# Side-chain swaps in a minibinder against an Actinomycetes ATP-binding protein

The target is an ATP-binding protein from Actinomycetes.

Target sequence: MTEQTGTRELEEITSDDTLEHVHALLADLLRTCPVGDMDAMQFELALAEIGANIIEHARDGSTVHLRLEVEVTPDRIEARYRDDGHPARVDLDAVSLPEDVAERGRGLAIAVRVLDELSYRRSDGHNLWRLVRNRTA

Starting binder sequence: DDDDDDDDDGALGRRLTRSERIALIEFLIEVREMIEEQLEEVKELAKEEDTPENRMRIKILEFLIKLSQKYIVKGIRKLAQ

Modelled complex:
């Protein structure tokens, strides 16, 4: 039975398997709440890109507590990441991409190009990311 | 453009045209190449220092390469059909 709305969550300490777990979470949600192939593909790439950045910020030998919630509604796909790692190197959305993306023009730009909304804020020692893609149907 | 040639089963609006799909594929190829360069750099560092951190970075980059490649291939197949 397919549903029009669904939510999945995961919470874990980041590891080299975390992106596989994120992928599996989204795949399970989309099996229950199907969306168009292009929307699913683009959202998954953006979700993985942001997840990779969260894991990368833990590379100084520390691990990160990561929480992810993904929701599908008739209108959109939305995800919220929360982690306790170091603050992300993301300038205000109005003016800049991360320096690596600017030099190569491509590394973190997947999320910016394919999402309808992407936001980041830092609050109480946590990084908070919100990703939204409006559905084409 | 009334002919979204090989993929006209989607909803109205926000559908990608053929040229937009090609541009997205080209963008994904550029991203994959950049990630492959990063992977080679980390592999060189790992030759000097084989740490859990370096092994994690390698797995992450390999995952992103596989994911981007999956969508590049899927996109190319849809254009060819």

Every structure described here, and every gain, loss or lack of change in binding, is a computational estimate rather than a measurement.

## Leucine 28 to phenylalanine, methionine 56 to glutamine, leucine 64 to alanine

In the starting binder, Leu28 grazes the target's Leu45, Met56 rests against its Asp16 and Ile55, and Leu64 covers its Ala48. Carrying these three swaps, the binder is predicted to be severely impaired in binding.

The mutant has no reliable docked position. Shrinking or polarizing nonpolar contacts may be responsible, but no single swap can be blamed. The starting design remains the current lead.

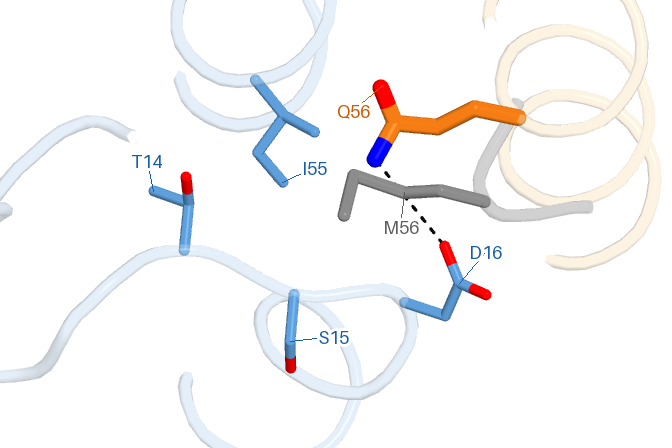
Binder methionine 56 to glutamine, with the old side chain gray, the new one orange and target Ser15, Asp16 and Ile55 blue. Only one of the repeated predictions is pictured each time, with dashes for its possible hydrogen bonds; the text counts only contacts that most of the models share.

## Phenylalanine 27 to methionine, glutamate 30 to arginine, glutamate 37 to histidine

Binder Phe27 lies against target Arg113, while neither glutamate has a stable partner. Introduced into the current lead, the swaps produce a large predicted loss in binding.

Again the placement is uncertain, and the mutant is dropped. One possibility is that the added positive charge suits the neighborhood of target Arg113 poorly.

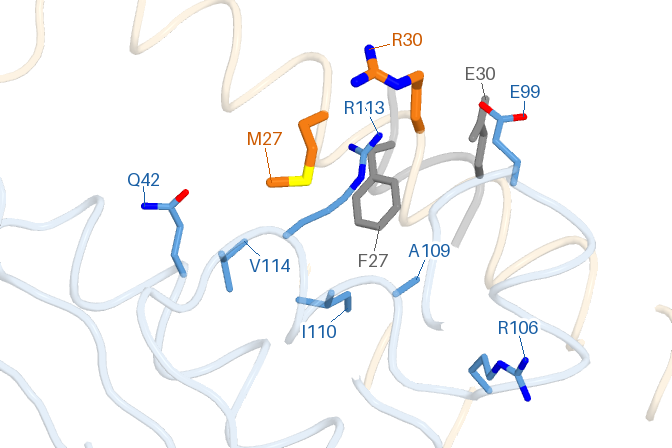
Binder phenylalanine 27 to methionine and glutamate 30 to arginine, with target Ala109, Ile110 and Arg113.

## Phenylalanine 27 to aspartate

This swap alone replaces the ring resting on target Arg113. Compared with the current lead, it is predicted to reduce affinity.

The aspartate forms a salt bridge with that arginine, and binder Glu30 also settles against it. In this design, where helix 2 makes few contacts, a charge pair apparently cannot repay the lost ring packing. Phe27 stays.

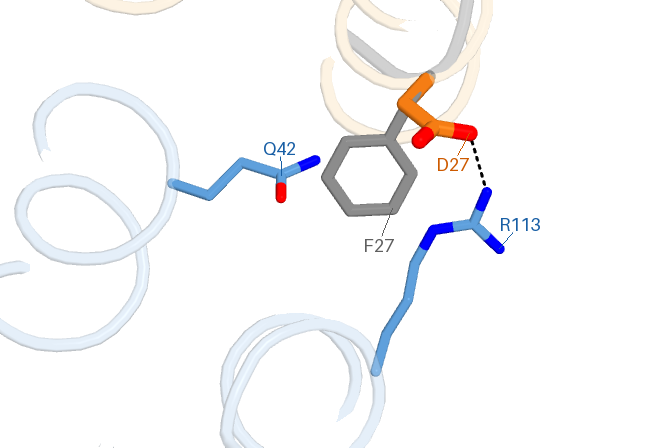
Binder phenylalanine 27 to aspartate with target Gln42 and Arg113, the old binder laid onto the new pose.

## Arginine 14 to aspartate, glutamate 37 to tyrosine, leucine 64 to alanine

Binder Arg14, in a loop, brushes target Thr136, Glu37 has no lasting contact, and Leu64 sits on target Ala48. What these swaps do, basically, is reduce predicted binding.

The mutant cannot be placed with confidence and is set aside. Both mutants with Ala64 behave this way, which casts suspicion on the small side chain without isolating its effect.

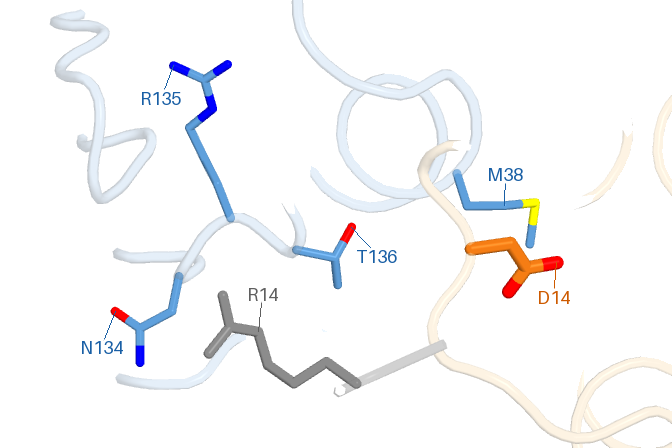
Binder arginine 14 to aspartate near target Arg135 and Thr136, the mutant laid onto the earlier pose.

## Serine 68 to glutamine

Ser68, on the binder's helix 3, only just reaches target Leu45. Carrying glutamine here, the binder is improved in predicted binding.

The longer side chain hydrogen-bonds to target Glu49, and the binder shifts. On helix 2, Leu24, Leu28 and Ile35 now meet the target's Val114, Ile110 and Arg106, respectively, although binder Tyr71 leaves target Glu44. The gain probably reflects this reseating as well as the new bond. The mutant becomes the current lead.

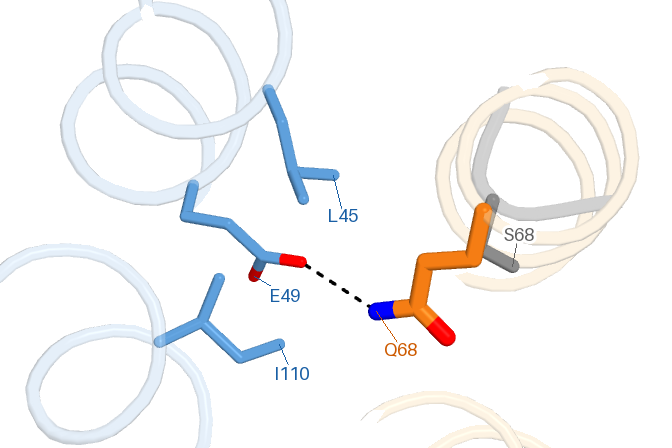
Binder serine 68 to glutamine, with target Leu45, Glu49 and Ile110.

## Phenylalanine 27 to histidine, leucine 28 to methionine, leucine 67 to methionine

Binder Phe27 now covers target Ala109, Ile110 and Arg113. Binder Leu28 contacts target Leu45 and Ile110, and binder Leu67 contacts target Glu44 and Leu45. Introduced together, the swaps produce a steep loss in modelled binding.

The binder moves, His27 keeps only target Arg113, and the new methionines lie on target Met38 and Met41. All three positions give up target Leu45 or Ile110, suggesting that this nonpolar surface matters. None of the swaps is kept.

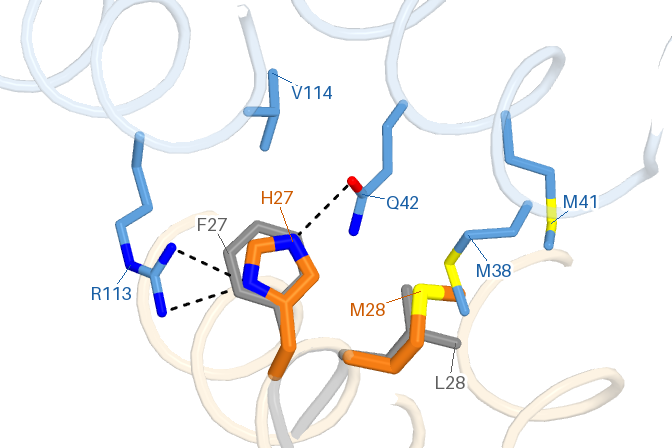
Binder phenylalanine 27 to histidine and leucine 28 to methionine with target Met38 and Arg113, the old binder laid onto the new pose.

## Glycine 10 to glutamine, isoleucine 35 to leucine, glutamate 53 to glutamine

Binder Gly10 has no regular partner, Ile35 leans on target Arg106, and Glu53 skims target Gly61. Compared with the current lead, this mutant is predicted to have lower affinity.

Binder Gln53 hydrogen-bonds to the backbone of target Asp60, but Leu35 hardly reaches the target and Gln10 stays free. As the binder shifts, its Leu24 and Leu28 leave target Val114 and Ile110, which may outweigh the contacts gained. The lead is unchanged.

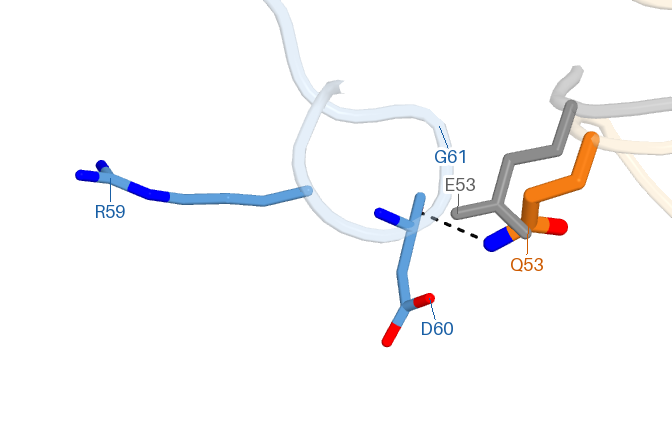
Binder glutamate 53 to glutamine, with target Arg59, Asp60 and Gly61.

## Leucine 24 to alanine

Binder Leu24 nestles against target Arg113 and Val114. What alanine does, basically, is weaken predicted binding.

Its methyl group merely grazes target Gln42, and the binder shifts, loosening its hold on target Ala52, Ala109 and Ile110. The leucine's bulk seems to help seat the whole binder, and it is retained.

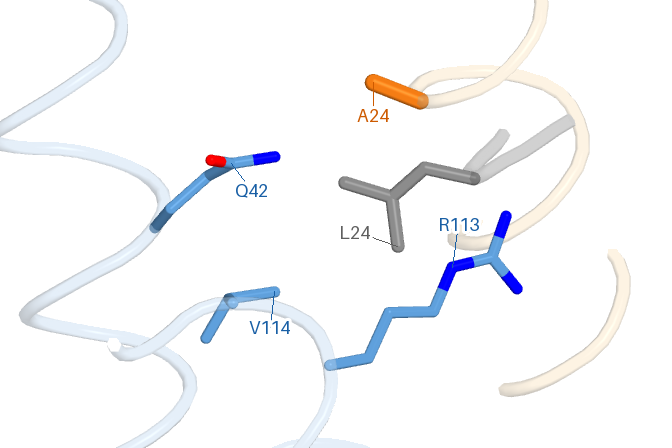
Binder leucine 24 to alanine, with target Gln42, Arg113 and Val114.

## Phenylalanine 63 to tyrosine

Binder Phe63 spans target Leu19, Glu20 and His23. Carrying tyrosine, the binder is essentially unchanged in predicted binding.

The new ring keeps only target Leu19, perhaps the contact that counts most, and its hydroxyl brings no evident benefit. The lead keeps Phe63.

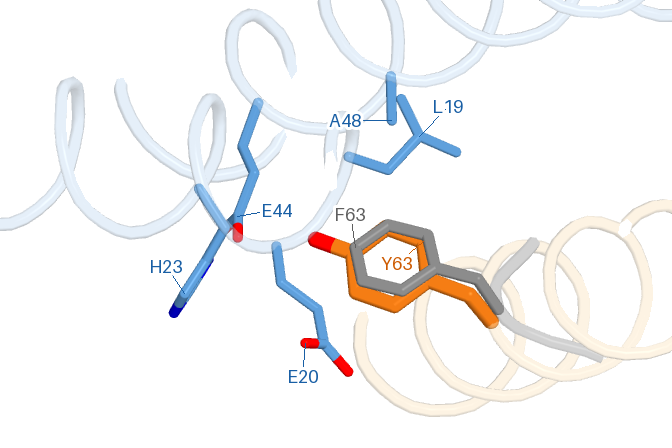
Binder phenylalanine 63 to tyrosine, with target Leu19, Glu20 and His23.

## Arginine 14 to lysine, phenylalanine 27 to tyrosine, lysine 78 to arginine

Binder Arg14 pairs with target Asp116, close to the like-charged target Arg133. Binder Phe27 covers target Ala109, Ile110 and Arg113, and binder Lys78 touches target Met38. Introduced into the current lead, the swaps produce a predicted loss in binding.

Lys14 gives up its salt bridge while Arg78 gains one with target Asp37. Tyr27 leaves target Arg113, reaching target Val101 and hydrogen-bonding to the backbone of target Arg106. These trades do not clearly explain the loss, and the mutant is discarded.

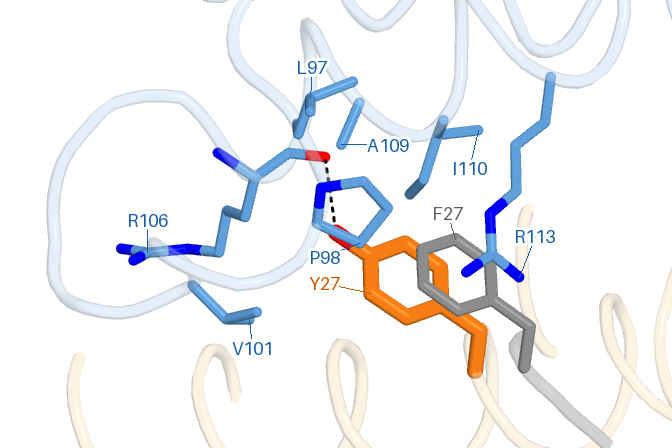
Binder phenylalanine 27 to tyrosine, with target Val101, Arg106, Ala109, Ile110 and Arg113.

## Leucine 12 to phenylalanine, lysine 70 to aspartate, tyrosine 71 to phenylalanine

Binder Leu12 makes a backbone hydrogen bond with target Thr136, and binder Lys70 pairs with target Glu44. Binder Tyr71 lies across target Met38, Met41, Gln42 and Leu45, hydrogen-bonding to the glutamine. Compared with the current lead, the swaps are predicted to preserve affinity.

All three polar links disappear, but Phe71 retains the tyrosine's packing. The ring therefore seems more important than the hydroxyl. The mutant is not adopted.

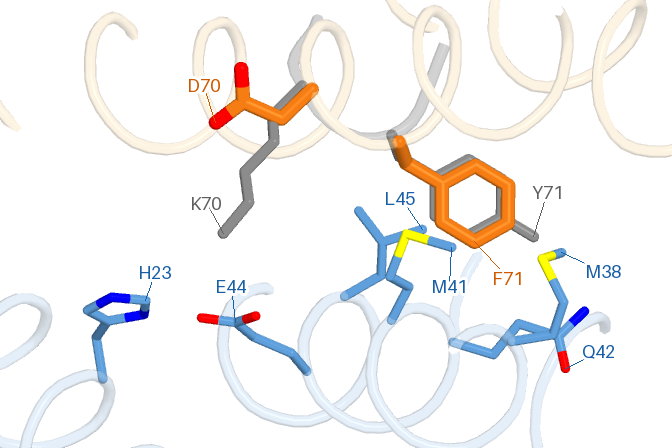
Binder tyrosine 71 to phenylalanine and lysine 70 to aspartate, with target Met38, Met41, Gln42, Glu44 and Leu45.

## Glutamate 30 to phenylalanine, glutamine 38 to tyrosine, lysine 74 to tyrosine

Binder Glu30 has no consistent contact, and binder Gln38 hydrogen-bonds to target Arg106. Binder Lys74 forms a salt bridge with target Asp37 and touches target Met41. What these swaps do, basically, is boost predicted binding by a wide margin.

Phe30 covers target Ala109 and Arg113. Tyr74 spreads over target Asp37, Met38 and Met41 and hydrogen-bonds to the Met38 backbone, while Tyr38 finds no stable partner. The binder shifts, bringing its Leu24 to target Met38 and its Phe27 to target Leu45 and Val114. Broader nonpolar packing is the likely benefit, though the credit cannot be divided. All three swaps enter the current lead.

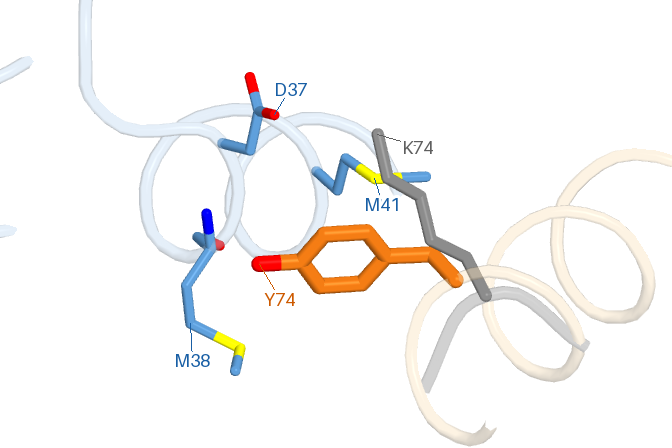
Binder lysine 74 to tyrosine, with target Asp37, Met38 and Met41.

## Leucine 64 to tyrosine

Binder Leu64 fits over target Ala48 and Ala52. Carrying tyrosine, the binder is impaired in predicted binding.

The ring contacts target Leu45, Ala48 and Glu49 and hydrogen-bonds to the Leu45 backbone. However, it leaves target Ala52, and binder Tyr74 loses its hydrogen bond. Taken with the alanine mutants, this suggests that the site suits a medium-sized nonpolar side chain. Leu64 stays.

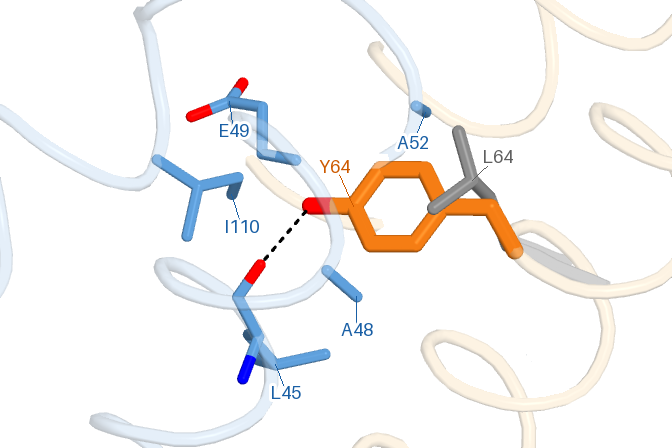
Binder leucine 64 to tyrosine, with target Leu45, Ala48, Glu49 and Ala52.

## Alanine 11 to glycine, phenylalanine 30 to valine, glutamate 41 to serine

Binder Ala11 and Glu41 lightly touch target Asp37 and Arg106, respectively, while binder Phe30 covers target Ala109 and Arg113. Introduced into the current lead, the swaps produce no net change in computed binding.

Gly11 and Ser41 lose contact, but Val30 still meets target Arg113, and binder Gln68 regains a hydrogen bond to target Glu49 that the lead has lost. A ring at position 30 thus appears optional. The lead stands.

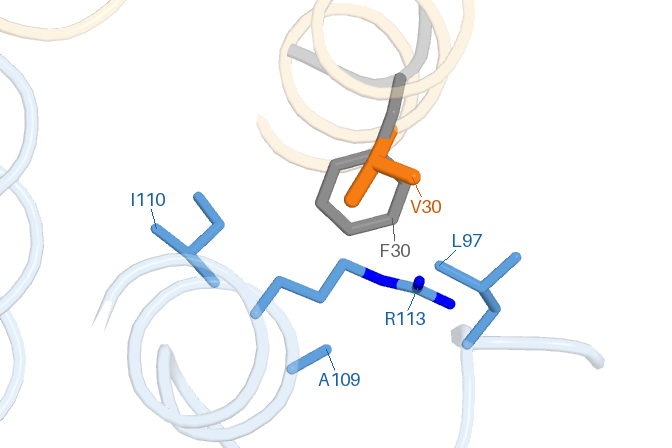
Binder phenylalanine 30 to valine, with target Ala109, Ile110 and Arg113.

## Alanine 11 to valine, methionine 56 to leucine, lysine 66 to arginine

Binder Ala11 brushes target Asp37, Met56 rests on target Ser15 and Asp16, and Lys66 has no fixed partner. Compared with the current lead, this mutant is expected to keep about the same affinity.

Val11 makes no lasting contact, Leu56 meets target Asp16, Ile55 and Arg59, and Arg66 pairs with target Glu20. Salt bridges exposed to water often add little, which may apply here. The swaps are not carried forward.

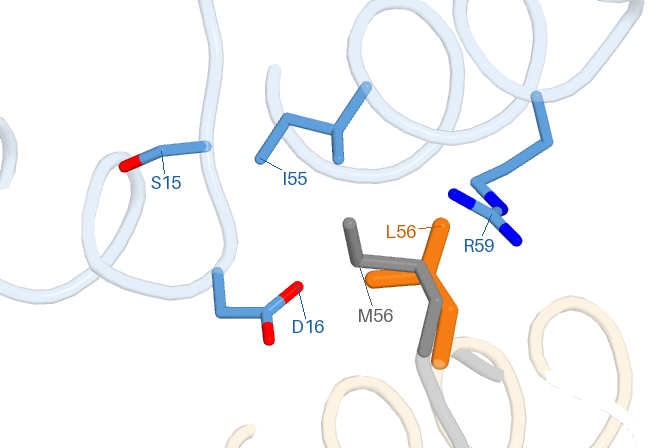
Binder methionine 56 to leucine, with target Ser15, Asp16, Ile55 and Arg59.

## Phenylalanine 27 to tyrosine, methionine 56 to isoleucine, arginine 57 to asparagine

Binder Phe27 contacts target Gln42, Leu45, Arg113 and Val114, and binder Met56 contacts target Ser15 and Asp16. Binder Arg57 forms a salt bridge with target Glu56, despite the nearby target Arg106. What these swaps do, basically, is lower predicted binding.

Tyr27 picks up target Met41 but leaves target Leu45 and Arg113. Ile56 and Asn57 make only glancing contact, and the salt bridge is gone. Any of these losses could contribute, and the lead is retained.

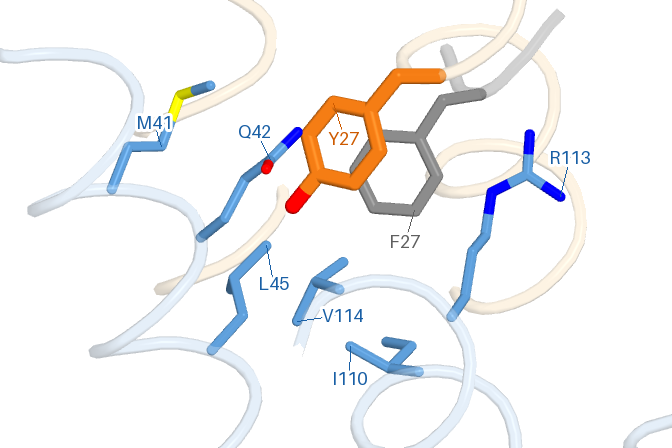
Binder phenylalanine 27 to tyrosine, with target Met41, Gln42, Leu45, Arg113 and Val114.

## Tyrosine 74 to tryptophan

Binder Tyr74 lies over target Asp37, Met38 and Met41, with a hydrogen bond to the Met38 backbone. Carrying tryptophan, the binder is about level with the current lead in predicted binding.

The larger ring keeps target Asp37 and Met41 but loses Met38, and binder Tyr71 also sheds contacts. New packing by binder Phe27 and Phe30 may compensate. Tyr74 is kept.

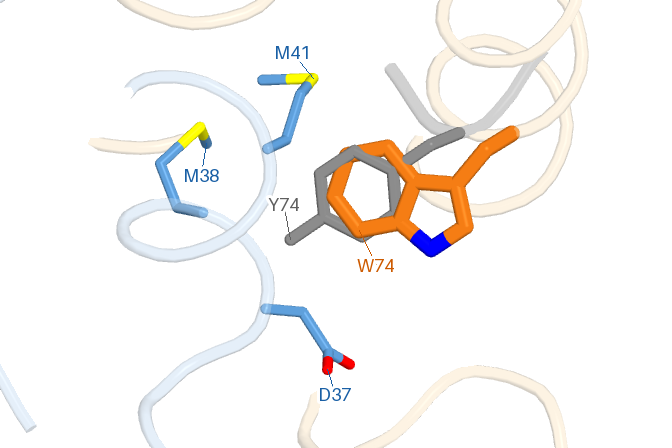
Binder tyrosine 74 to tryptophan, with target Asp37, Met38 and Met41.

## Glutamate 53 to aspartate

Binder Glu53 just brushes target Arg59. Introduced into the current lead, aspartate produces no appreciable change in modelled binding.

It keeps both the charge and the faint contact, so length probably matters little at this edge. The swap is not taken up.

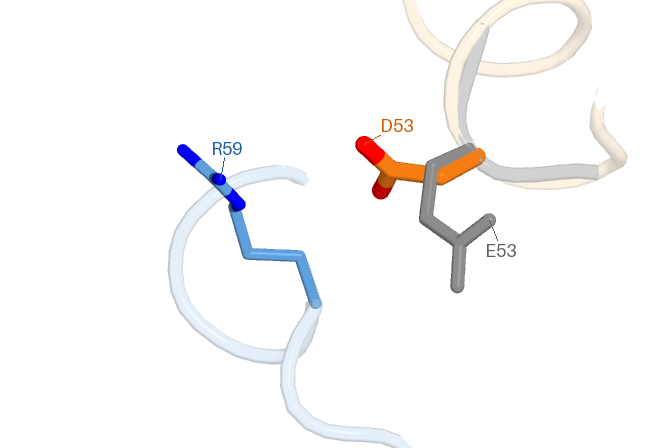
Binder glutamate 53 to aspartate, with target Arg59.

## Phenylalanine 27 to glutamate

Binder Phe27 sits among target Gln42, Leu45, Arg113 and Val114. Compared with the current lead, glutamate is predicted to preserve affinity.

It trades that packing for a hydrogen bond to target Gln42, while binder Phe30 gains target Ile110 and binder Met34 and Glu37 reach target Arg106. Aspartate was costly in the starting design, but helix 2 now has other supports, which may explain the tolerance. The lead keeps Phe27.

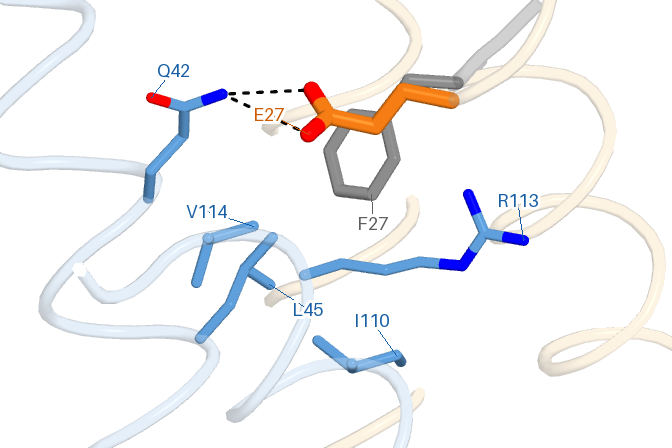
Binder phenylalanine 27 to glutamate, with target Gln42, Leu45, Arg113 and Val114.

## The final design

The best design combines serine 68 to glutamine, glutamate 30 to phenylalanine, glutamine 38 to tyrosine and lysine 74 to tyrosine. It is predicted to bind far better than the starting binder, with a confidently modelled interface.

Final binder sequence: DDDDDDDDDGALGRRLTRSERIALIEFLIFVREMIEEYLEEVKELAKEEDTPENRMRIKILEFLIKLQQKYIVYGIRKLAQ

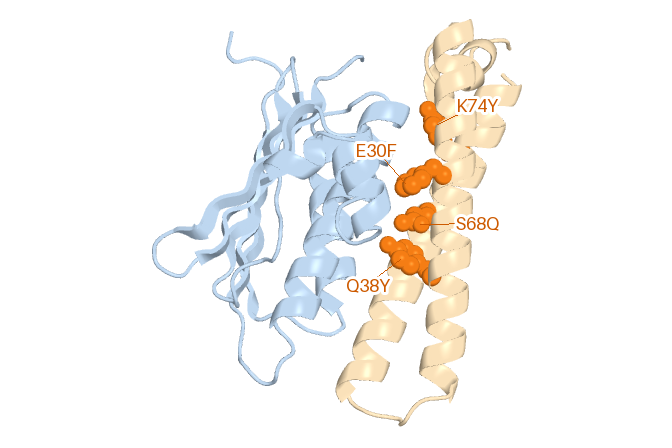
The whole final complex, with the target pale blue, the binder pale orange and the side chains that differ from the start as orange spheres.

## What this target wants from a binder

The predictions favor broad nonpolar packing from two binder helices. On helix 3, Ile60, Phe63, Leu64 and Leu67 cover the target's Leu19, Leu45, Ala48, Ala52 and Ile55, with leucine preferred at position 64. Aromatic rings at binder positions 71 and 74 suit the surface around target Met38 and Met41, and their hydroxyls appear dispensable. Glutamine is favored over serine at binder position 68, although its hydrogen bond does not persist in every pose. At the far end, binder Arg57 and Lys59 complement target Glu56 and Asp17, and position 56 accepts methionine or leucine.

On helix 2, the predictions favor leucine over alanine at position 24 and a nonpolar residue at position 30, facing target Arg113. Binder Met34 covers target Ile110. Phenylalanine is the safest choice at binder position 27, though it seems less critical once its neighbors share the packing.

The predictions discourage trimming binder Leu24, resizing binder Leu64, and withdrawing from target Leu45 and Ile110 together. An extra salt bridge or hydrogen bond is not enough to expect tighter binding, especially when it costs nonpolar contact.